A binding site made of helix faces, strand edges and loops poses a mixed chemical problem: a partner must cover nonpolar side chains while satisfying the charges and backbone groups that lie among them. Here the site belongs to ClpS, the ATP-dependent Clp protease adapter protein from Pseudomonadota, and the partner is a nanobody. All structures and effects described come from computation, and none was measured by experiment.

The target sequence is MSNWKELTESQQGTEELTKERVEEPPRYHVVLLNDDYTPMDFVVEVLRRFFNMDSEKATEIMLTIHYKGKARCGTYSAEIAETKVDQVVRYAAENQHPLQCSMEKA

The starting nanobody is QVQLQESGGGLVQPGGSLRLSCAASGSISSFYNIGWYRQPPGKQREWVATINRSDNTVYADSVKGRFAISRDNAKNTVYLQMNDLKPEDTAVYYCNANRGSSKSWGQGTQVTVSS

Numbering runs sequentially along each chain, without an antibody scheme. Substitutions are always in the binder, and each step is compared with the template, the best design up to that point.

The first step combines Y32L in CDR1 with R53K in CDR2. Y32 rests on target V85, S102 and M103, while R53 forms salt bridges with target E82 and D86. Predicted affinity decreases sharply, and no reliable binding arrangement emerges. Losing the aromatic ring may be responsible, but the two effects cannot be separated.

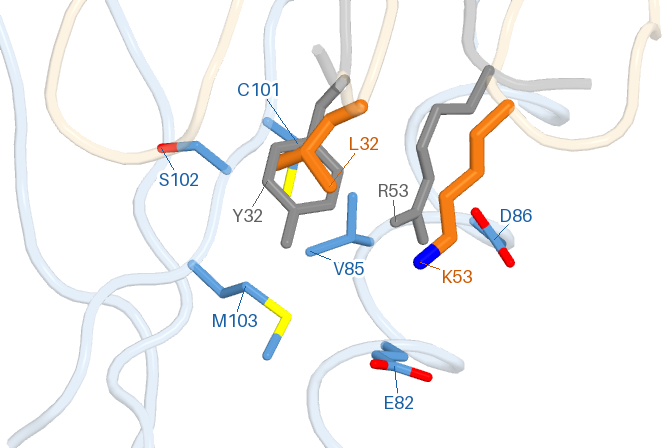
Y32L and R53K near target E82, V85, D86 and M103, with old side chains in gray, new ones in orange and target residues in blue. Here and below, any dashes link polar atoms that lie close in one sampled model; only those that persist from model to model count as bonds in the text.

Next come V58Q in CDR2 and K103L in CDR3. V58 touches target Q96; K103 lies against target L33 and hydrogen-bonds to Q100 and the N34 backbone. The variant is predicted to bind far worse and cannot be placed with confidence. Leucine cannot donate the lysine's hydrogen bonds, though the longer glutamine may also interfere.

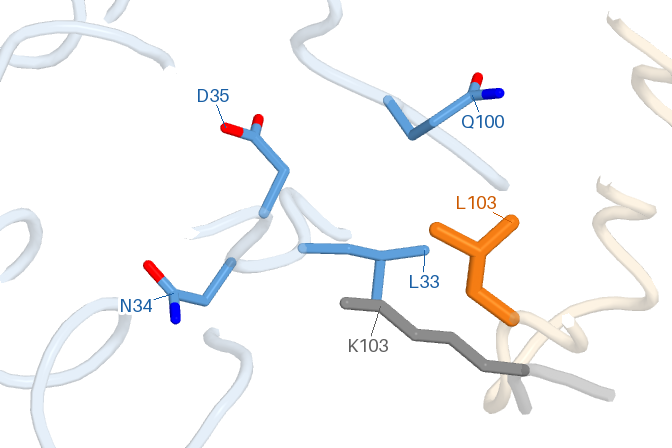
K103L beside target L33, N34, D35 and Q100.

N52T and N56D alter two CDR2 asparagines that contact target V89 and A93, respectively. Predicted affinity increases greatly, and this design becomes the template. T52 stays on V89, while D56 only grazes R90 and A93. These contacts hardly explain the gain, although in subsequent models D56 forms a salt bridge with target R90.

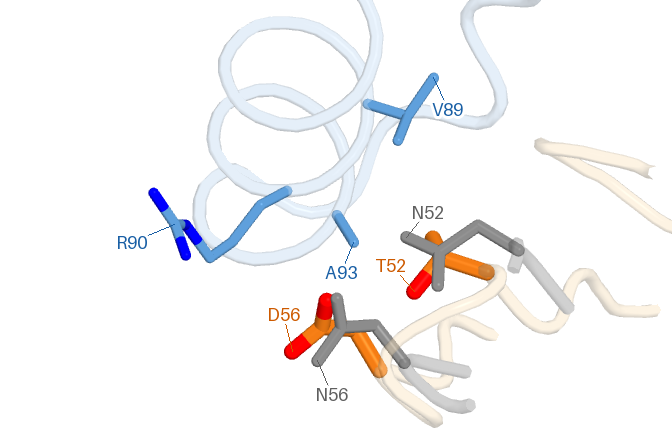
N52T and N56D with target V89, R90 and A93.

R53K is then paired with N98V in CDR3. R53 engages target E82 and D86, and N98 sits on target L33. The design is predicted to bind better, so both substitutions join the template. K53 has no stable partner, but V98 covers L33 and Q100, binder S54 bonds to target D86, and binder S101 gains contact with target V31 and a backbone hydrogen bond to K70. Valine plausibly suits the nonpolar L33, and the arginine's salt bridges appear dispensable here.

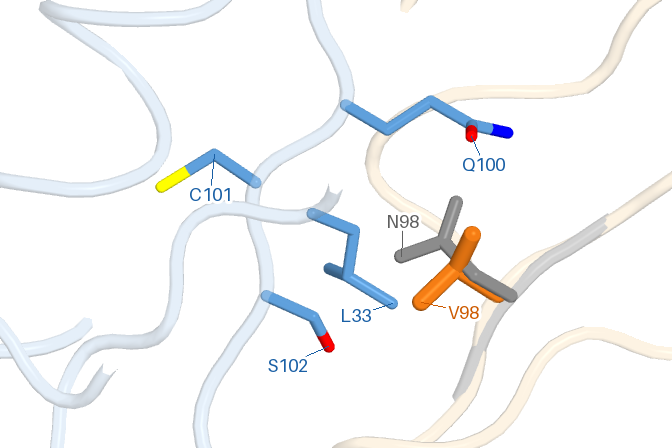
N98V among target L33, Q100, C101 and S102.

In S54L with V98L, the CDR2 serine being replaced bonds to target D86 and touches R90, and the valine covers target L33 and Q100. Predicted affinity decreases. L54 meets R90 through packing and a backbone hydrogen bond but gives up D86; L98 trades Q100 for S102, and the backbone bond from binder S101 to target K70 disappears. Either lost hydrogen bond could contribute.

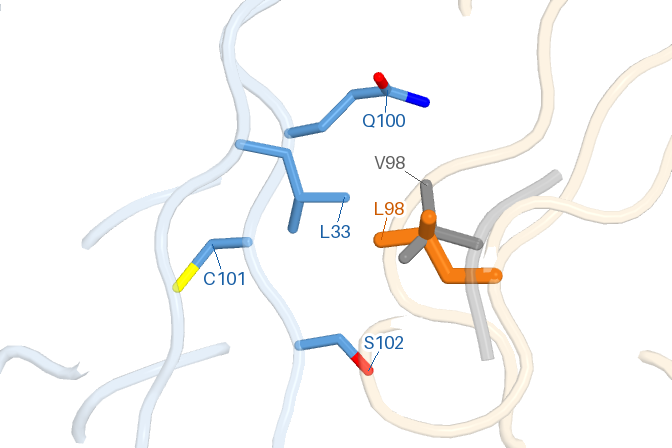
V98L with target L33, Q100, C101 and S102.

T50L and N96Y replace a CDR2 threonine that scarcely reaches target P98 and a CDR3 asparagine that hydrogen-bonds to target Q100. This pair is predicted to bind worse. L50 now rests on P98, but Y96 only brushes Q100, and binder K103 leaves target L33. The added nonpolar contact probably fails to repay these losses.

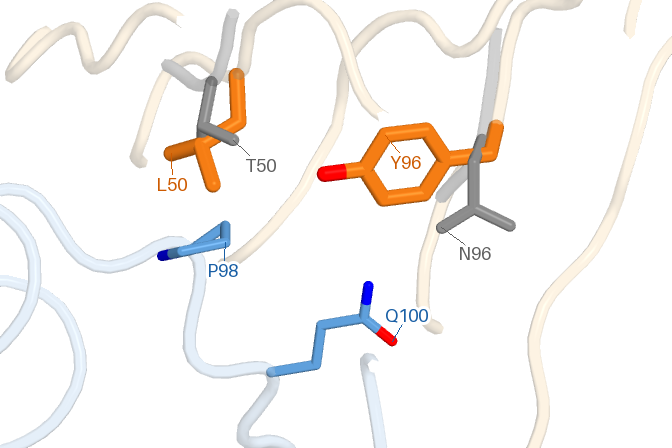
T50L and N96Y near target P98 and Q100.

The following step makes Y32F, where the tyrosine spans target V85, V89 and M103, and Y59R, at a CDR2 position without steady contact. Predicted affinity is essentially unchanged, and the template stays. F32 keeps all three partners and adds E82, R59 finds none, and binder N33 loses contact with target Q100. The ring at 32 seems to matter more than its hydroxyl.

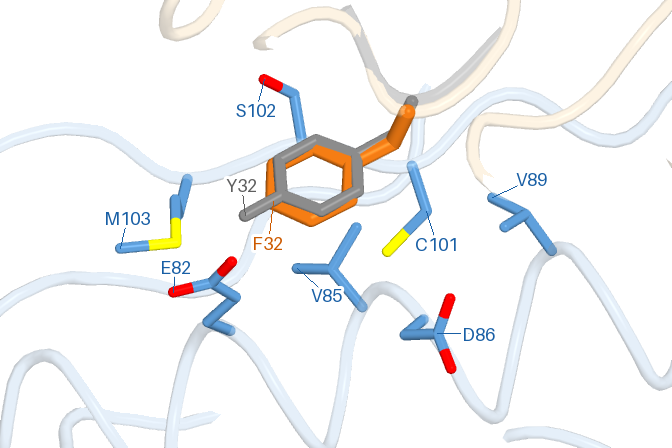
Y32F against target E82, V85, V89 and M103.

V98M and G100A change the valine on target L33 and Q100 and a CDR3 glycine whose backbone bonds to target S102. A large decrease in predicted affinity follows. M98 extends to S102 and A100 preserves the backbone bond, but binder S101 loses both its packing and its backbone bond with target K70. The added bulk may displace the loop.

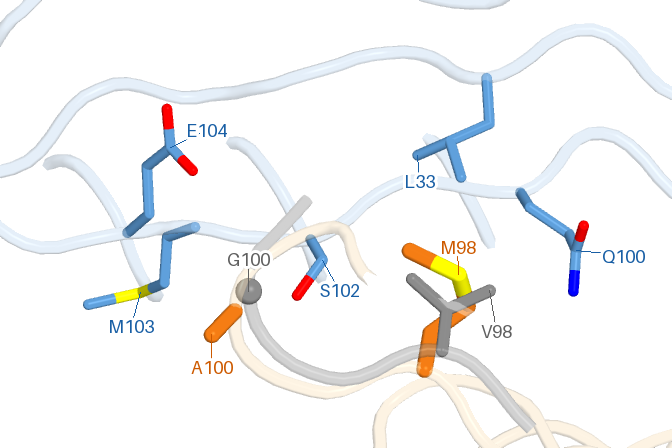
V98M and G100A with target L33, Q100, S102 and E104.

V98Y changes only the valine on target L33 and Q100. The variant is predicted to bind worse. Tyrosine keeps both contacts, reaches target C101 and S102, and bonds to the C101 backbone, yet binder N33 leaves Q100 and binder S101 again loses its backbone bond to K70. A large side chain apparently gains contacts at its neighbours' expense.

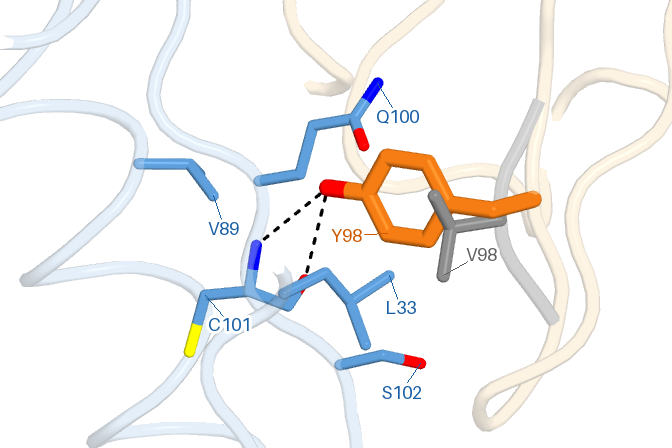
Y98 from the V98Y substitution, among target L33, V89, Q100, C101 and S102.

V98R with S101D places charges at the same valine and at the CDR3 serine that touches target V31 and hydrogen-bonds to K70 and E104. Predicted affinity decreases steeply, with no dependable model of the complex. Arginine beside target L33 and aspartate beside E104 are both plausible causes.

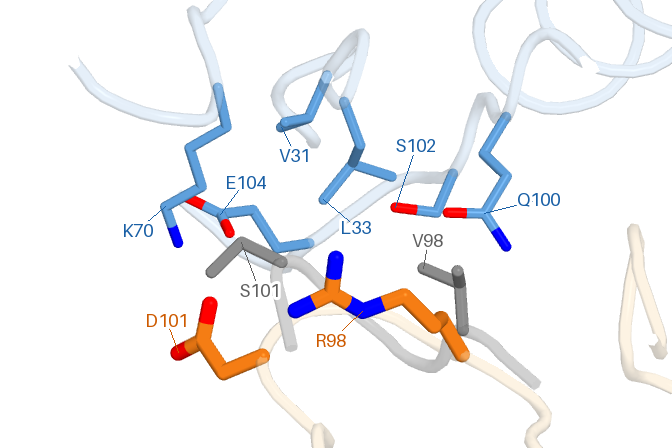
V98R and S101D near target V31, L33, K70 and E104.

Y32D and S101A remove the ring lying on target V85, V89 and M103 and the hydroxyl serving K70 and E104. The result is predicted to bind worse. D32 retains V85 and bonds to target S102 but abandons V89 and M103. A101 touches V31 and E104 and makes backbone bonds to K70 and S102, which presumably cannot offset the missing ring and side-chain hydrogen bonds.

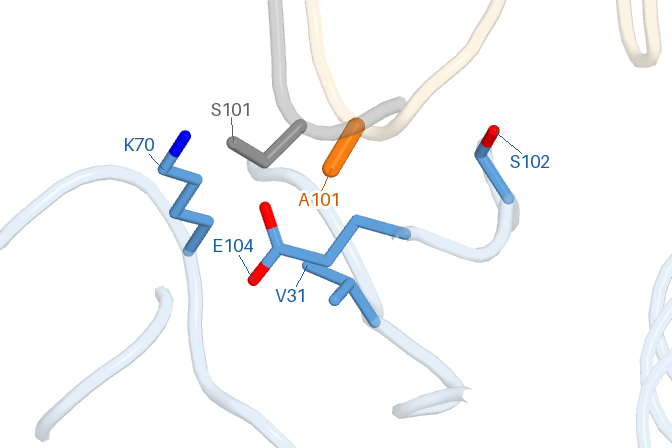
S101A with target V31, K70, S102 and E104.

D56N and V98N restore two original asparagines, replacing the aspartate paired with target R90 and the valine on L33 and Q100. Predicted affinity decreases. N56 makes only glancing contact with R90 and A93, N98 touches just L33, and binder S101 loses V31 and its backbone bond to K70. This supports a role for the charge, the valine or both.

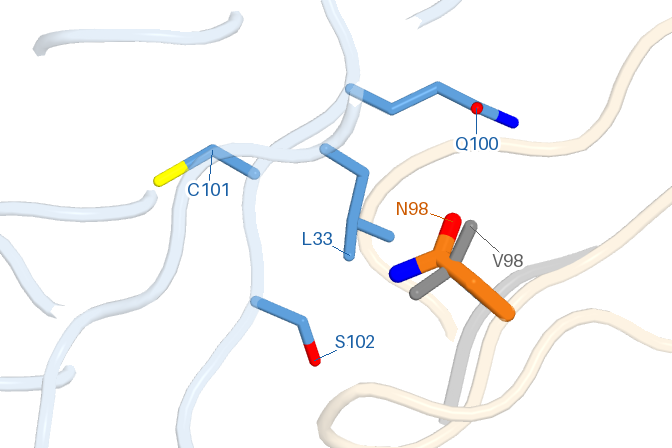
V98N beside target L33, Q100, C101 and S102.

G100N adds a side chain to the glycine bonded to target S102. The predicted binding is about the same, and glycine is retained. The backbone bond survives and binder S101 gains another to S102, while a hydrogen bond from S101 to target K70, that from S54 to D86 and the contact of Y32 with M103 lapse. Because this position binds through its backbone, it may tolerate some variation.

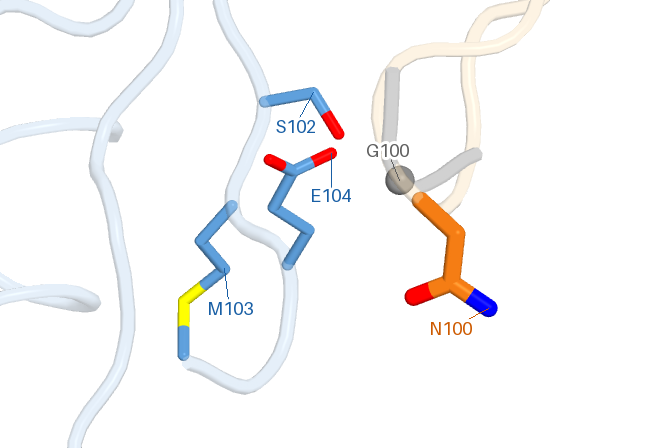
G100N alongside target S102, M103 and E104.

With Y32K, lysine replaces the ring covering target V85, V89 and M103. The design is predicted to bind worse. K32 keeps V85 and forms salt bridges with target E82 and D86, and binder K53 also pairs with E82, but the V89 and M103 contacts and the bond from binder S54 to D86 are lost. Exposed ion pairs seem a poor exchange for nonpolar coverage.

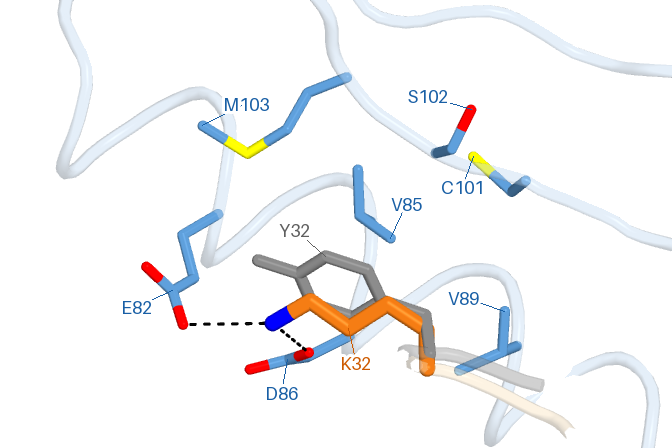
Y32K near target E82, V85, D86, V89 and M103.

V58A shortens the CDR2 valine that touches target Q96. Predicted affinity increases, and the substitution enters the template. A58 contacts both A93 and Q96, and binder Y59 gains a backbone hydrogen bond to Q96, although binder N33 leaves target Q100 and binder W47 loses its backbone bond to target Y37. The smaller side chain probably allows a closer approach.

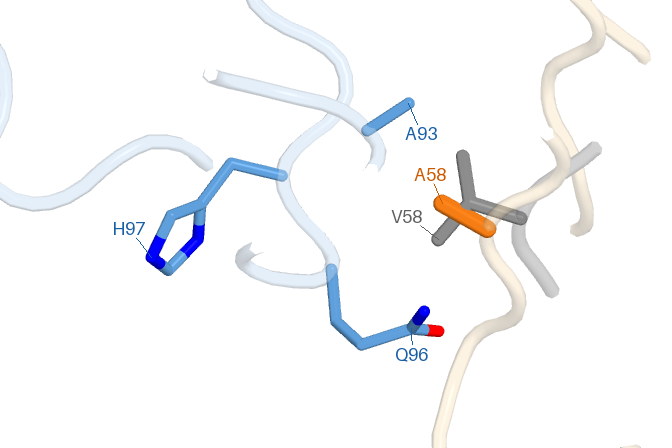
V58A with target A93, Q96 and H97.

T50P replaces the threonine at the fringe of target P98. This variant is predicted to bind worse. P50 packs against P98, while binder N33 moves from target V89 to Q100 and shifts its hydrogen bond from the L99 backbone to that of C101. Proline may distort the local backbone; the contacts alone do not settle the cause.

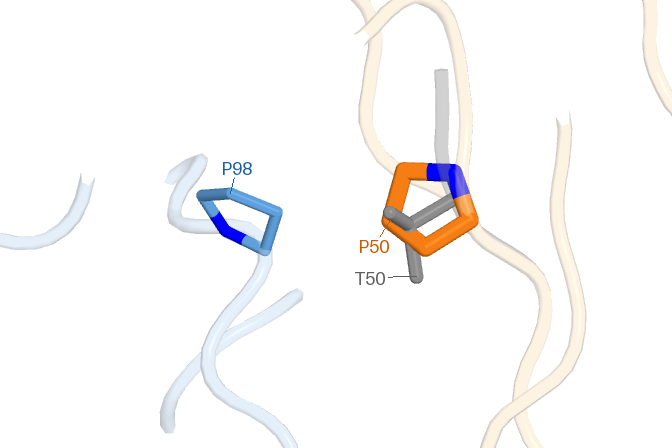
T50P beside target P98.

The best design overall carries N52T, R53K, N56D, V58A and N98V, and is predicted to bind far better than the starting nanobody. Its sequence is QVQLQESGGGLVQPGGSLRLSCAASGSISSFYNIGWYRQPPGKQREWVATITKSDDTAYADSVKGRFAISRDNAKNTVYLQMNDLKPEDTAVYYCNAVRGSSKSWGQGTQVTVSS

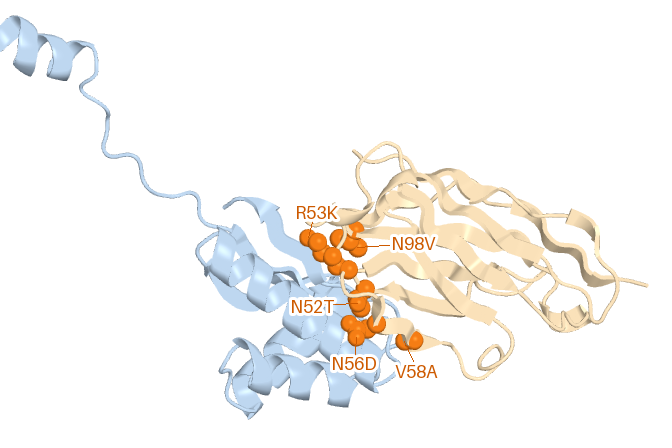
The final complex, with the target in pale blue, the binder in pale orange and the side chains that differ from the start as orange spheres.

For this target, the predictions favor an aromatic ring at binder position 32 over target V85, V89 and M103, and a compact CDR2, with T52 on V89, an acidic residue at 56 facing R90, and alanine at 58 against A93 and Q96. In CDR3 they favor valine at 98 on target L33 and Q100, with backbone bonds from positions 100 and 101 to S102 and K70. The polar side chains of binder N33, N96, S101 and K103 supply hydrogen bonds, and framework Y37, R45 and W47 hold the target's Y37, although none of these is tested alone. The predictions disfavor charge at 32, larger residues at 98, proline at 50, and new contacts gained by pulling CDR3 away from target K70.